User: A tyrosine flanked by threonines stands out on a strand of my target, a Salmonella enterica fimbrial protein.

Target: MKTIAMLLACSIPLAHAGTAGDFKIPITVTEDPCLLTTPTVTNSDIKVSELKTGHKGEVELSFSGCTAGETVDIQATATSDNSSAIDVFLAKDTVDQGTSINNTVTLAGLNIEASGTTTSKLYYNIKAVDKTKPSALVGKSNVNIALTYTYQ

Starting minibinder: SREAIEAALRLYSPEDRARVYRLLDEMDRTTDPEVQVRDMEELVEIFRKYKIPRSSTPPALAQTVANARAAGLPANLELFKQLIIIHGEQLQQ

Predicted starting complex, target first:
Amino acid sequence: MKTIAMLLACSIPLAHAGTAGDFKIPITVTEDPCLLTTPTVTNSDIKVSELKTGHKGEVELSFSGCTAGETVDIQATATSDNSSAIDVFLAKDTVDQGTSINNTVTLAGLNIEASGTTTSKLYYNIKAVDKTKPSALVGKSNVNIALTYTYQ
Amino acid sequence: SREAIEAALRLYSPEDRARVYRLLDEMDRTTDPEVQVRDMEELVEIFRKYKIPRSSTPPALAQTVANARAAGLPANLELFKQLIIIHGEQLQQ
Repeated sequence: MKTIAMLLACSIPLAHAGTAGDFKIPITVTEDPCLLTTPTVTNSDIKVSELKTGHKGEVELSFSGCTAGETVDIQATATSDNSSAIDVFLAKDTVDQGTSINNTVTLAGLNIEASGTTTSKLYYNIKAVDKTKPSALVGKSNVNIALTYTYQ
Repeated sequence: SREAIEAALRLYSPEDRARVYRLLDEMDRTTDPEVQVRDMEELVEIFRKYKIPRSSTPPALAQTVANARAAGLPANLELFKQLIIIHGEQLQQ
């Protein structure tokens, strides 16, 4: 049950002749959520030699239901199911993609269209932790990318 | 990253700040997954008092705890720690 008790102090509406007093109208105002549309994901077979130099990729992120006309920042955080052996580094563009050592990135200043949508690309580089033996790398793993938003 | 957490904690009540320090320390020291998840749950309860409006970070923290209970800890604990840093940075904004 959503209940906000409001005291409307300092409100001065135009008074109507014949009214006997004031009344209250409780309202609840909520934010429009900015929801990720699940991107299409393809399985990748990545060779050990490619992990040693870095497996680069990109994903297009699409958000909907957002408050139109606002600006949003998207925080992305990557983890690997095999984090002792495999790093996932994030970047906001291809320039930094190969050199980033950060598992987080901010996609800042995304303008929300009149439809309530926004999109951005996220760039990643999946790389073996230095000095990791092939036996620790071989097998199936998942990369998990968590996204949060903040209206500006 | 530790600087962001410490700066955000200055905005907390003294009691909540002390609880957060104790819970973070225990969560880092223990190897018991049940203790780690309970620490995460208690941290989320404290963080709810210090909301960041217009942000999905608070519910993401809570969801990470739920995922840790359902699917286990290693990746979810790592994510939770990163979300704490983001929460602290956003709280100072």

How does the binder meet it?

Expert: Binder residues 54 to 56 run alongside the strand carrying that tyrosine, Tyr149, while the binder's fifth helix lies across the sheet. All structures and outcomes here are computed predictions, unchecked by experiment.

User: In A75M+L83Y, Ala75 originally grazes target Thr79, Asp81 and Asn144, and Leu83 grazes target Thr148. Might this mutant bind more poorly?

Expert: Yes, much poorer binding is expected. No reliable pose emerges; the larger side chains may keep the helix from settling.

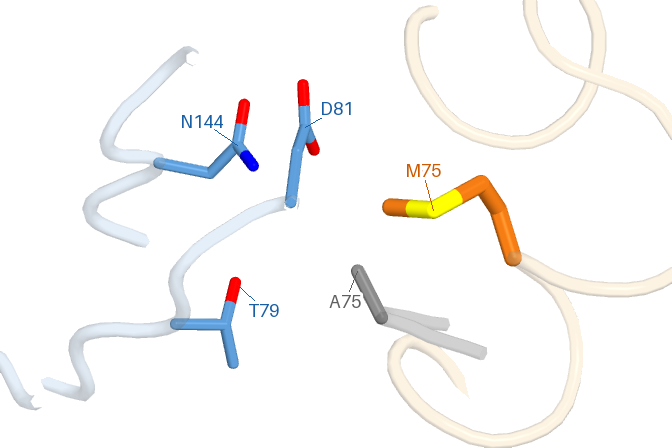
A75M overlaid near Thr79, Asp81 and Asn144, with the old side chain gray, the new orange and target residues blue. Only one of the repeated predictions is pictured each time, with dashes for its possible hydrogen bonds; the text goes by what most predictions agree on, which may be fewer bonds.

User: S56T changes a serine that lies against target Tyr149, bonding backbone to backbone and through its hydroxyl. Tighter or looser than the incumbent, our best so far?

Expert: Far looser, by prediction, with no dependable pose. Threonine keeps the hydroxyl, but its extra methyl probably crowds this close pairing.

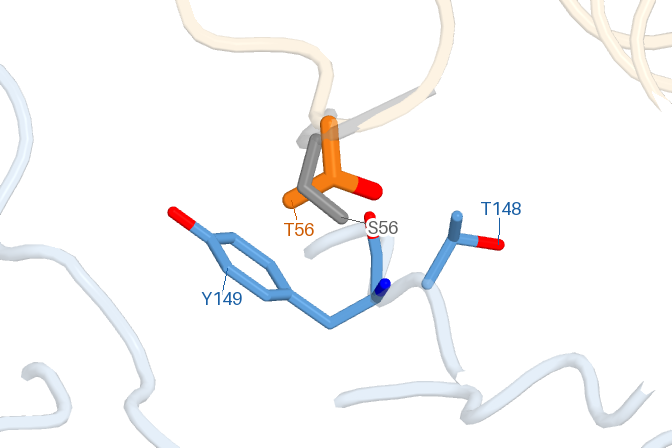
S56T overlaid beside target Thr148 and Tyr149.

User: In L79V+Q82N, both original residues rest on target Thr77, and Leu79 also on target Ala146. Is this a poorer binder?

Expert: Yes, predicted to be much poorer, with its placement uncertain. Either shortened side chain may fail to reach the sheet.

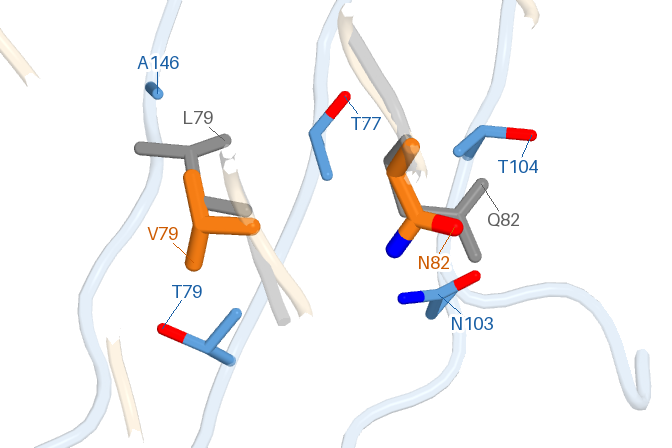
L79V+Q82N overlaid near target Thr77 and Ala146.

User: R54Y+L79Q changes that leucine and Arg54, which forms salt bridges with target Glu31 and Glu70 and a backbone bond with target Tyr151. Might binding suffer?

Expert: Yes, severely, the model suggests, and docking becomes unreliable. Losing the positive charge or making position 79 polar could each be responsible.

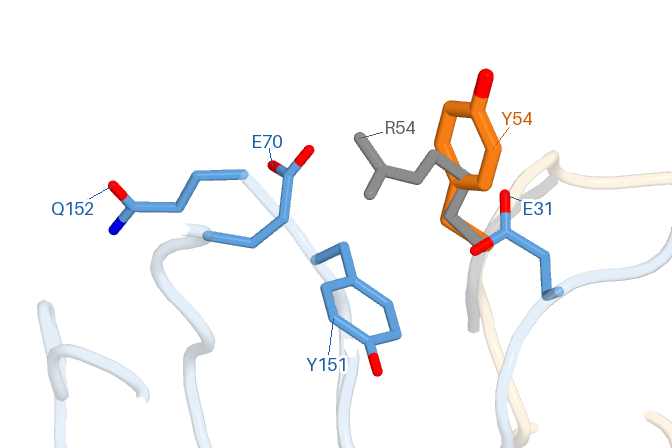
R54Y overlaid near target Glu31, Glu70 and Tyr151.

User: T57Q+A75Q replaces Thr57, which brushes target Thr148, and the lightly touching Ala75. Tighter or looser?

Expert: Much looser is the prediction, without a settled pose. Light contact need not mean room for a long glutamine.

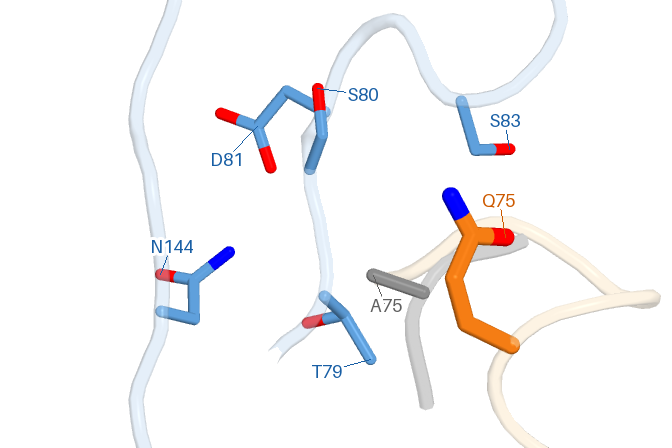
A75Q overlaid near target Thr79, Asp81 and Asn144.

User: In S55F+I86E, Ser55 originally hydrogen-bonds to target Thr150, and Ile86 leans on target Gln75. Is this mutant poorer?

Expert: Yes, far poorer in prediction, with no convincing pose. Phenylalanine removes a hydroxyl and glutamate puts charge in a packing position; either could hurt.

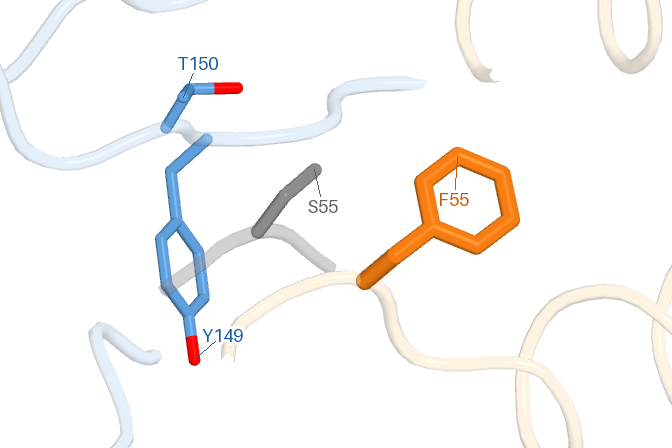
S55F overlaid beside target Tyr149 and Thr150.

User: R54F+S55I replaces the arginine bridging the target's glutamates and the serine bonded to target Thr150. Might it bind more poorly?

Expert: Yes, a large loss is expected. The model cannot place it reliably, plausibly because hydrophobic side chains supply neither interaction.

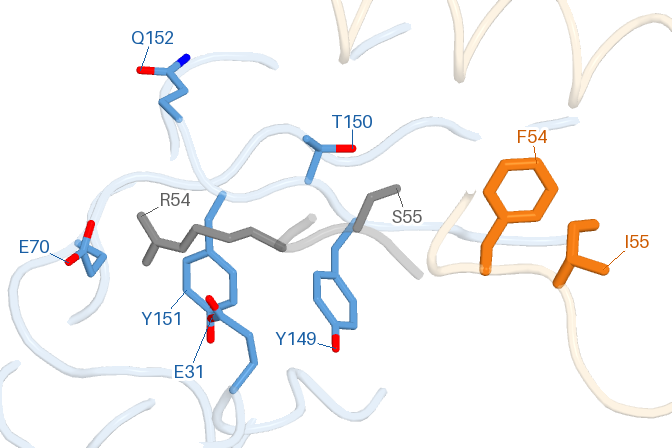
R54F+S55I overlaid near target Glu31, Glu70 and Thr150.

User: Y21F+K51P changes Tyr21, in the binder's second helix, and Lys51, in a loop; neither steadily touches the target. Tighter or looser?

Expert: Tighter, by prediction, so this becomes the incumbent. Neither new residue makes steady contact, so contacts don't explain it. Proline might stiffen the approach to Arg54, but the edits aren't separated.

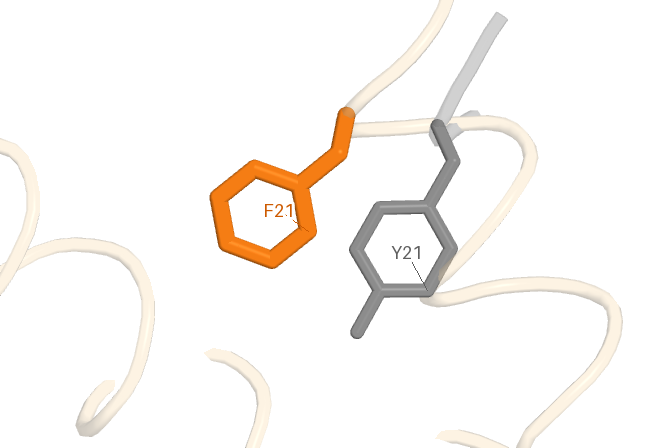
Y21F, with no target residue close enough to draw.

User: In Q82M+L83M, Gln82 currently lies against target Thr77 and Thr104, and Leu83 skims target Thr148. Is this a poorer binder?

Expert: Yes, predicted to be much poorer. Met82 meets target Thr77, Thr79 and Asn103, Met83 grazes target Thr77 and Thr148, and binder Thr57 settles onto Thr148. Packing alone seems insufficient; perhaps this polar surface prefers glutamine's amide.

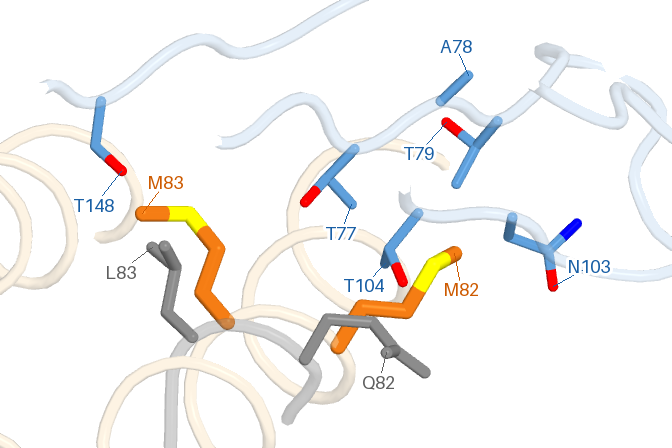
Q82M+L83M near target Thr77, Thr79, Asn103 and Thr148.

User: E78N+Q93P changes Glu78, which rests on target Thr79, and the terminal Gln93, which has no steady contact. Might binding weaken?

Expert: No; it should bind better, and both edits carry forward. Neither new residue holds a contact, but binder Thr57 bonds to target Thr148 and Ile86 gains target Thr77, while Leu79 loses target Thr77 and Ala146. The helix may sit differently.

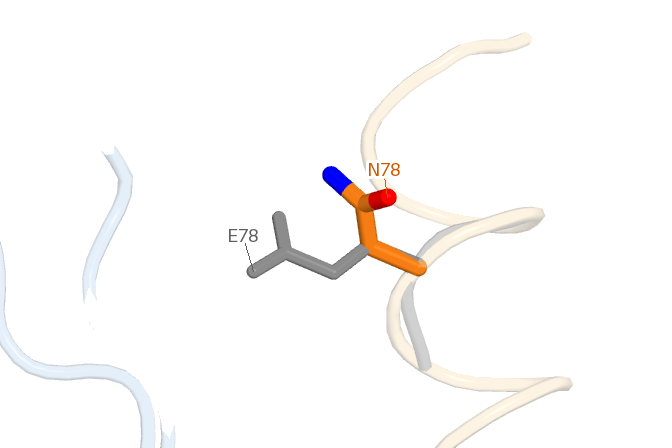
E78N, with the old binder overlaid on the new pose and no target residue close enough to draw.

User: Consider Q82R+L83F. Gln82 now touches target Thr77 and Ala146 and bonds to target Asn144's backbone; Leu83 still skims target Thr148. Tighter or looser?

Expert: Far looser, the model predicts, with no trustworthy pose. The extra bulk may not fit against the sheet.

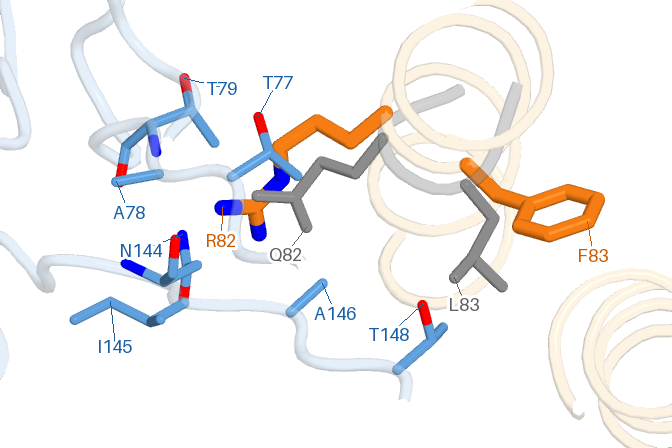
Q82R+L83F overlaid near target Thr77, Asn144, Ala146 and Thr148.

User: N78E restores glutamate where Asn78 has no steady contact. Is this mutant poorer?

Expert: Yes, much poorer in prediction, and its docking is uncertain. Since Pro93 remains, this points to Asn78 mattering in the earlier gain. Glutamate's length, or its charge near target Asp81, may be unfavorable.

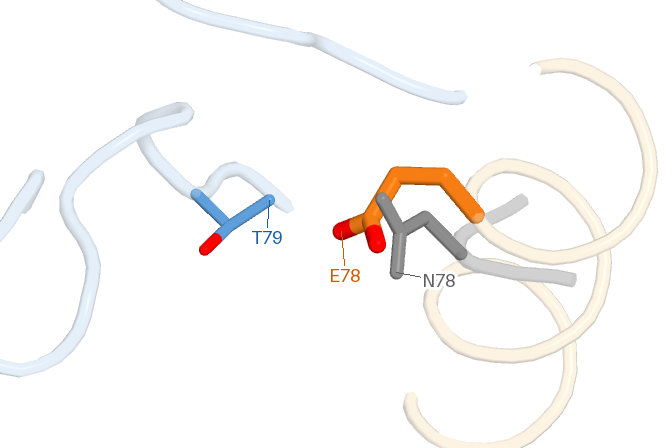
N78E overlaid beside target Thr79.

User: S55Q+Q82N alters the serine bonded to target Thr150 and the glutamine reaching target Asn144's backbone. Might it bind more poorly?

Expert: Yes, much poorer binding is expected, without a clear pose. Both stay polar, so side-chain length may matter at either position.

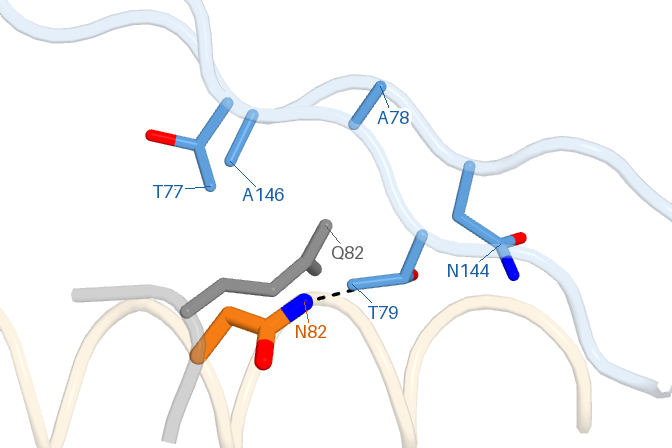
Q82N near target Thr77, Asn144 and Ala146.

User: S55A removes just the hydroxyl of the serine bonded to target Thr150. Tighter or looser?

Expert: Far looser, by prediction, with no reliable placement. Alanine adds no bulk, so the hydrogen bond itself probably matters.

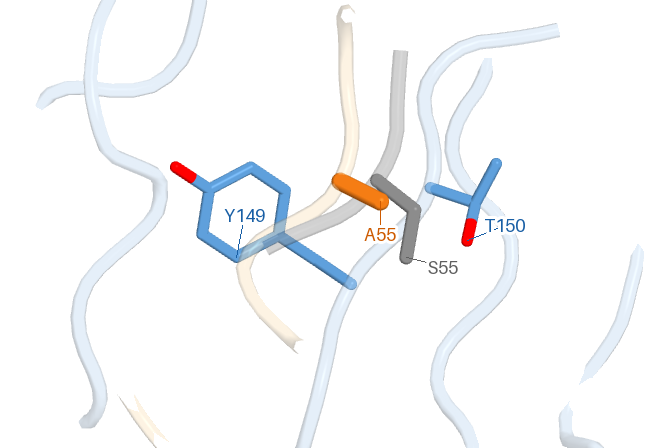
S55A beside target Tyr149 and Thr150.

User: P58I changes Pro58, in the binder's fourth helix, which has no steady target contact. Is this a poorer binder?

Expert: No, it is predicted to be better and becomes the incumbent. Ile58 makes no steady contact either, but binder Asn78 bonds to target Ser83 and Leu79 gains target Thr77 and Ala78, while Gln90 stops packing against target Gln75. The benefit is probably indirect, through the binder's shape.

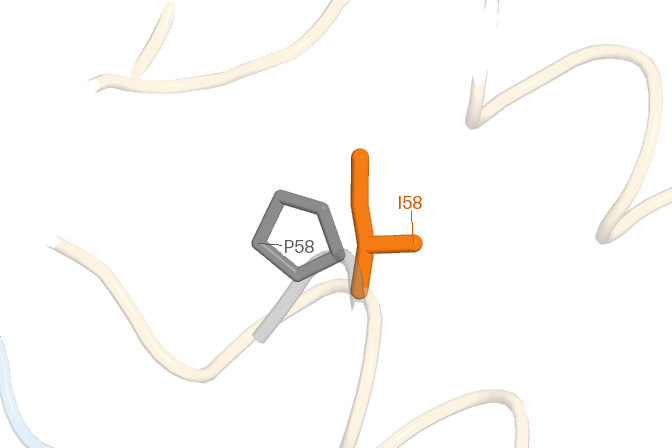
P58I, with no target residue close enough to draw.

User: In T57P+I86S, Thr57 currently rests on target Thr148, and Ile86 on target Gln75, Thr77 and Thr104. Might binding suffer?

Expert: Yes, a large drop is expected, with no firm pose. Serine offers little packing surface, and proline may distort the segment beside the target strand.

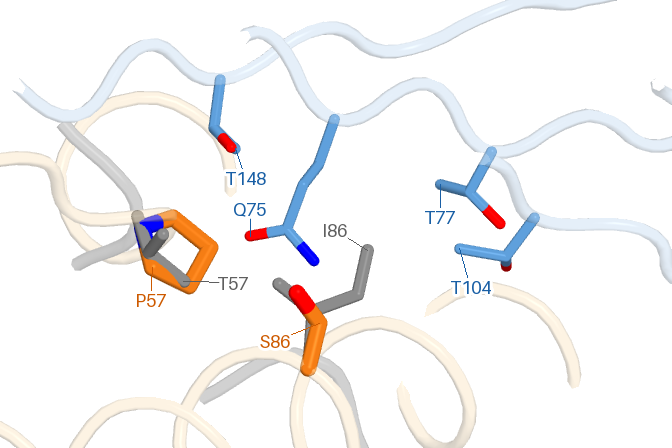
T57P+I86S overlaid near target Gln75, Thr77, Thr104 and Thr148.

User: I86V trims that same isoleucine by one carbon. Tighter or looser?

Expert: Much looser, the model predicts. Val86 only grazes target Thr77 and Thr104, binder Thr57 loses target Thr148, and Leu79 loses target Ala78 and Thr79. Isoleucine's reach seems to help seat the wider interface.

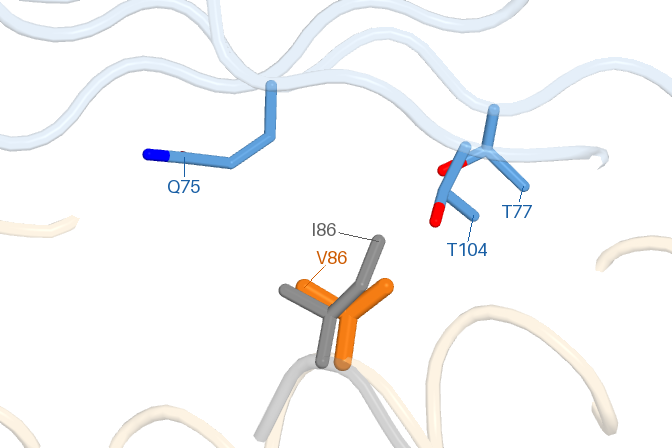
I86V near target Gln75, Thr77 and Thr104.

User: S55Q+I86S replaces the serine bonded to target Thr150 and the isoleucine spanning target Gln75, Thr77 and Thr104. Is this mutant poorer?

Expert: Yes, predicted to be far poorer, with no credible pose. Both positions already look sensitive in single edits, so either could be responsible.

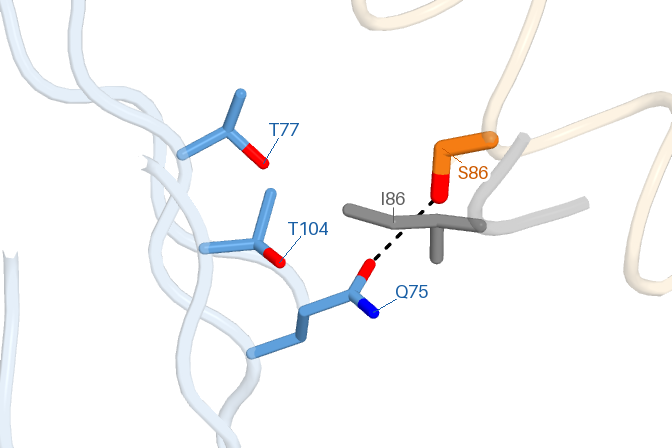
I86S near target Gln75, Thr77 and Thr104.

User: Which design is best overall?

Expert: The one carrying Y21F+K51P+P58I+E78N+Q93P, predicted to bind far better than the start, with a confidently modelled interface.

Final sequence: SREAIEAALRLYSPEDRARVFRLLDEMDRTTDPEVQVRDMEELVEIFRKYPIPRSSTIPALAQTVANARAAGLPANLNLFKQLIIIHGEQLQP

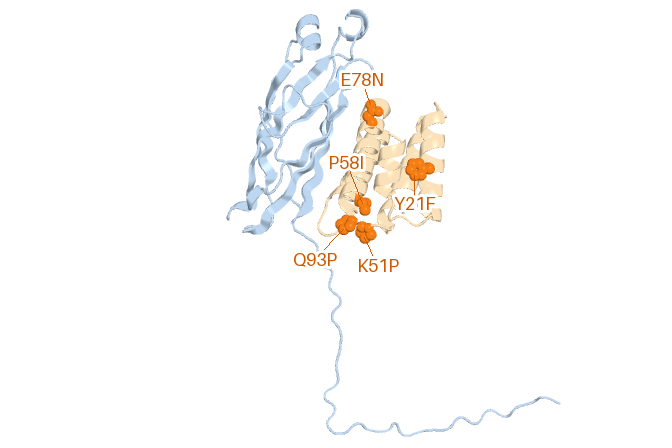
The final complex, with the target pale blue, the binder pale orange and side chains differing from the start as orange spheres.

User: What does this target want from a binder?

Expert: Along the target's last strand, the predictions favor serine at binder position 55, bonding to target Thr150, and unbranched serine at 56, paired with target Tyr149. Arg54 complements target Glu31 and Glu70, though it is never edited alone.

On the binder's helix, they favor full-length isoleucine at 86, leucines at 79 and 83 over target Thr77 and Ala146, and a small Ala75; of these, only Ile86 is tested singly. Amides suit the polar surroundings: Asn78 bonds to target Thr79 and Ser83, Gln82 to target Thr77 and Asn103, and the unedited Gln90 to target Gln75 and Thr150.

The predicted gains come from residues that make no steady contact when introduced, so the supporting scaffold deserves attention. The predictions argue against adding bulk at close contacts, shortening packing side chains, removing Ser55's hydroxyl or putting glutamate at 78.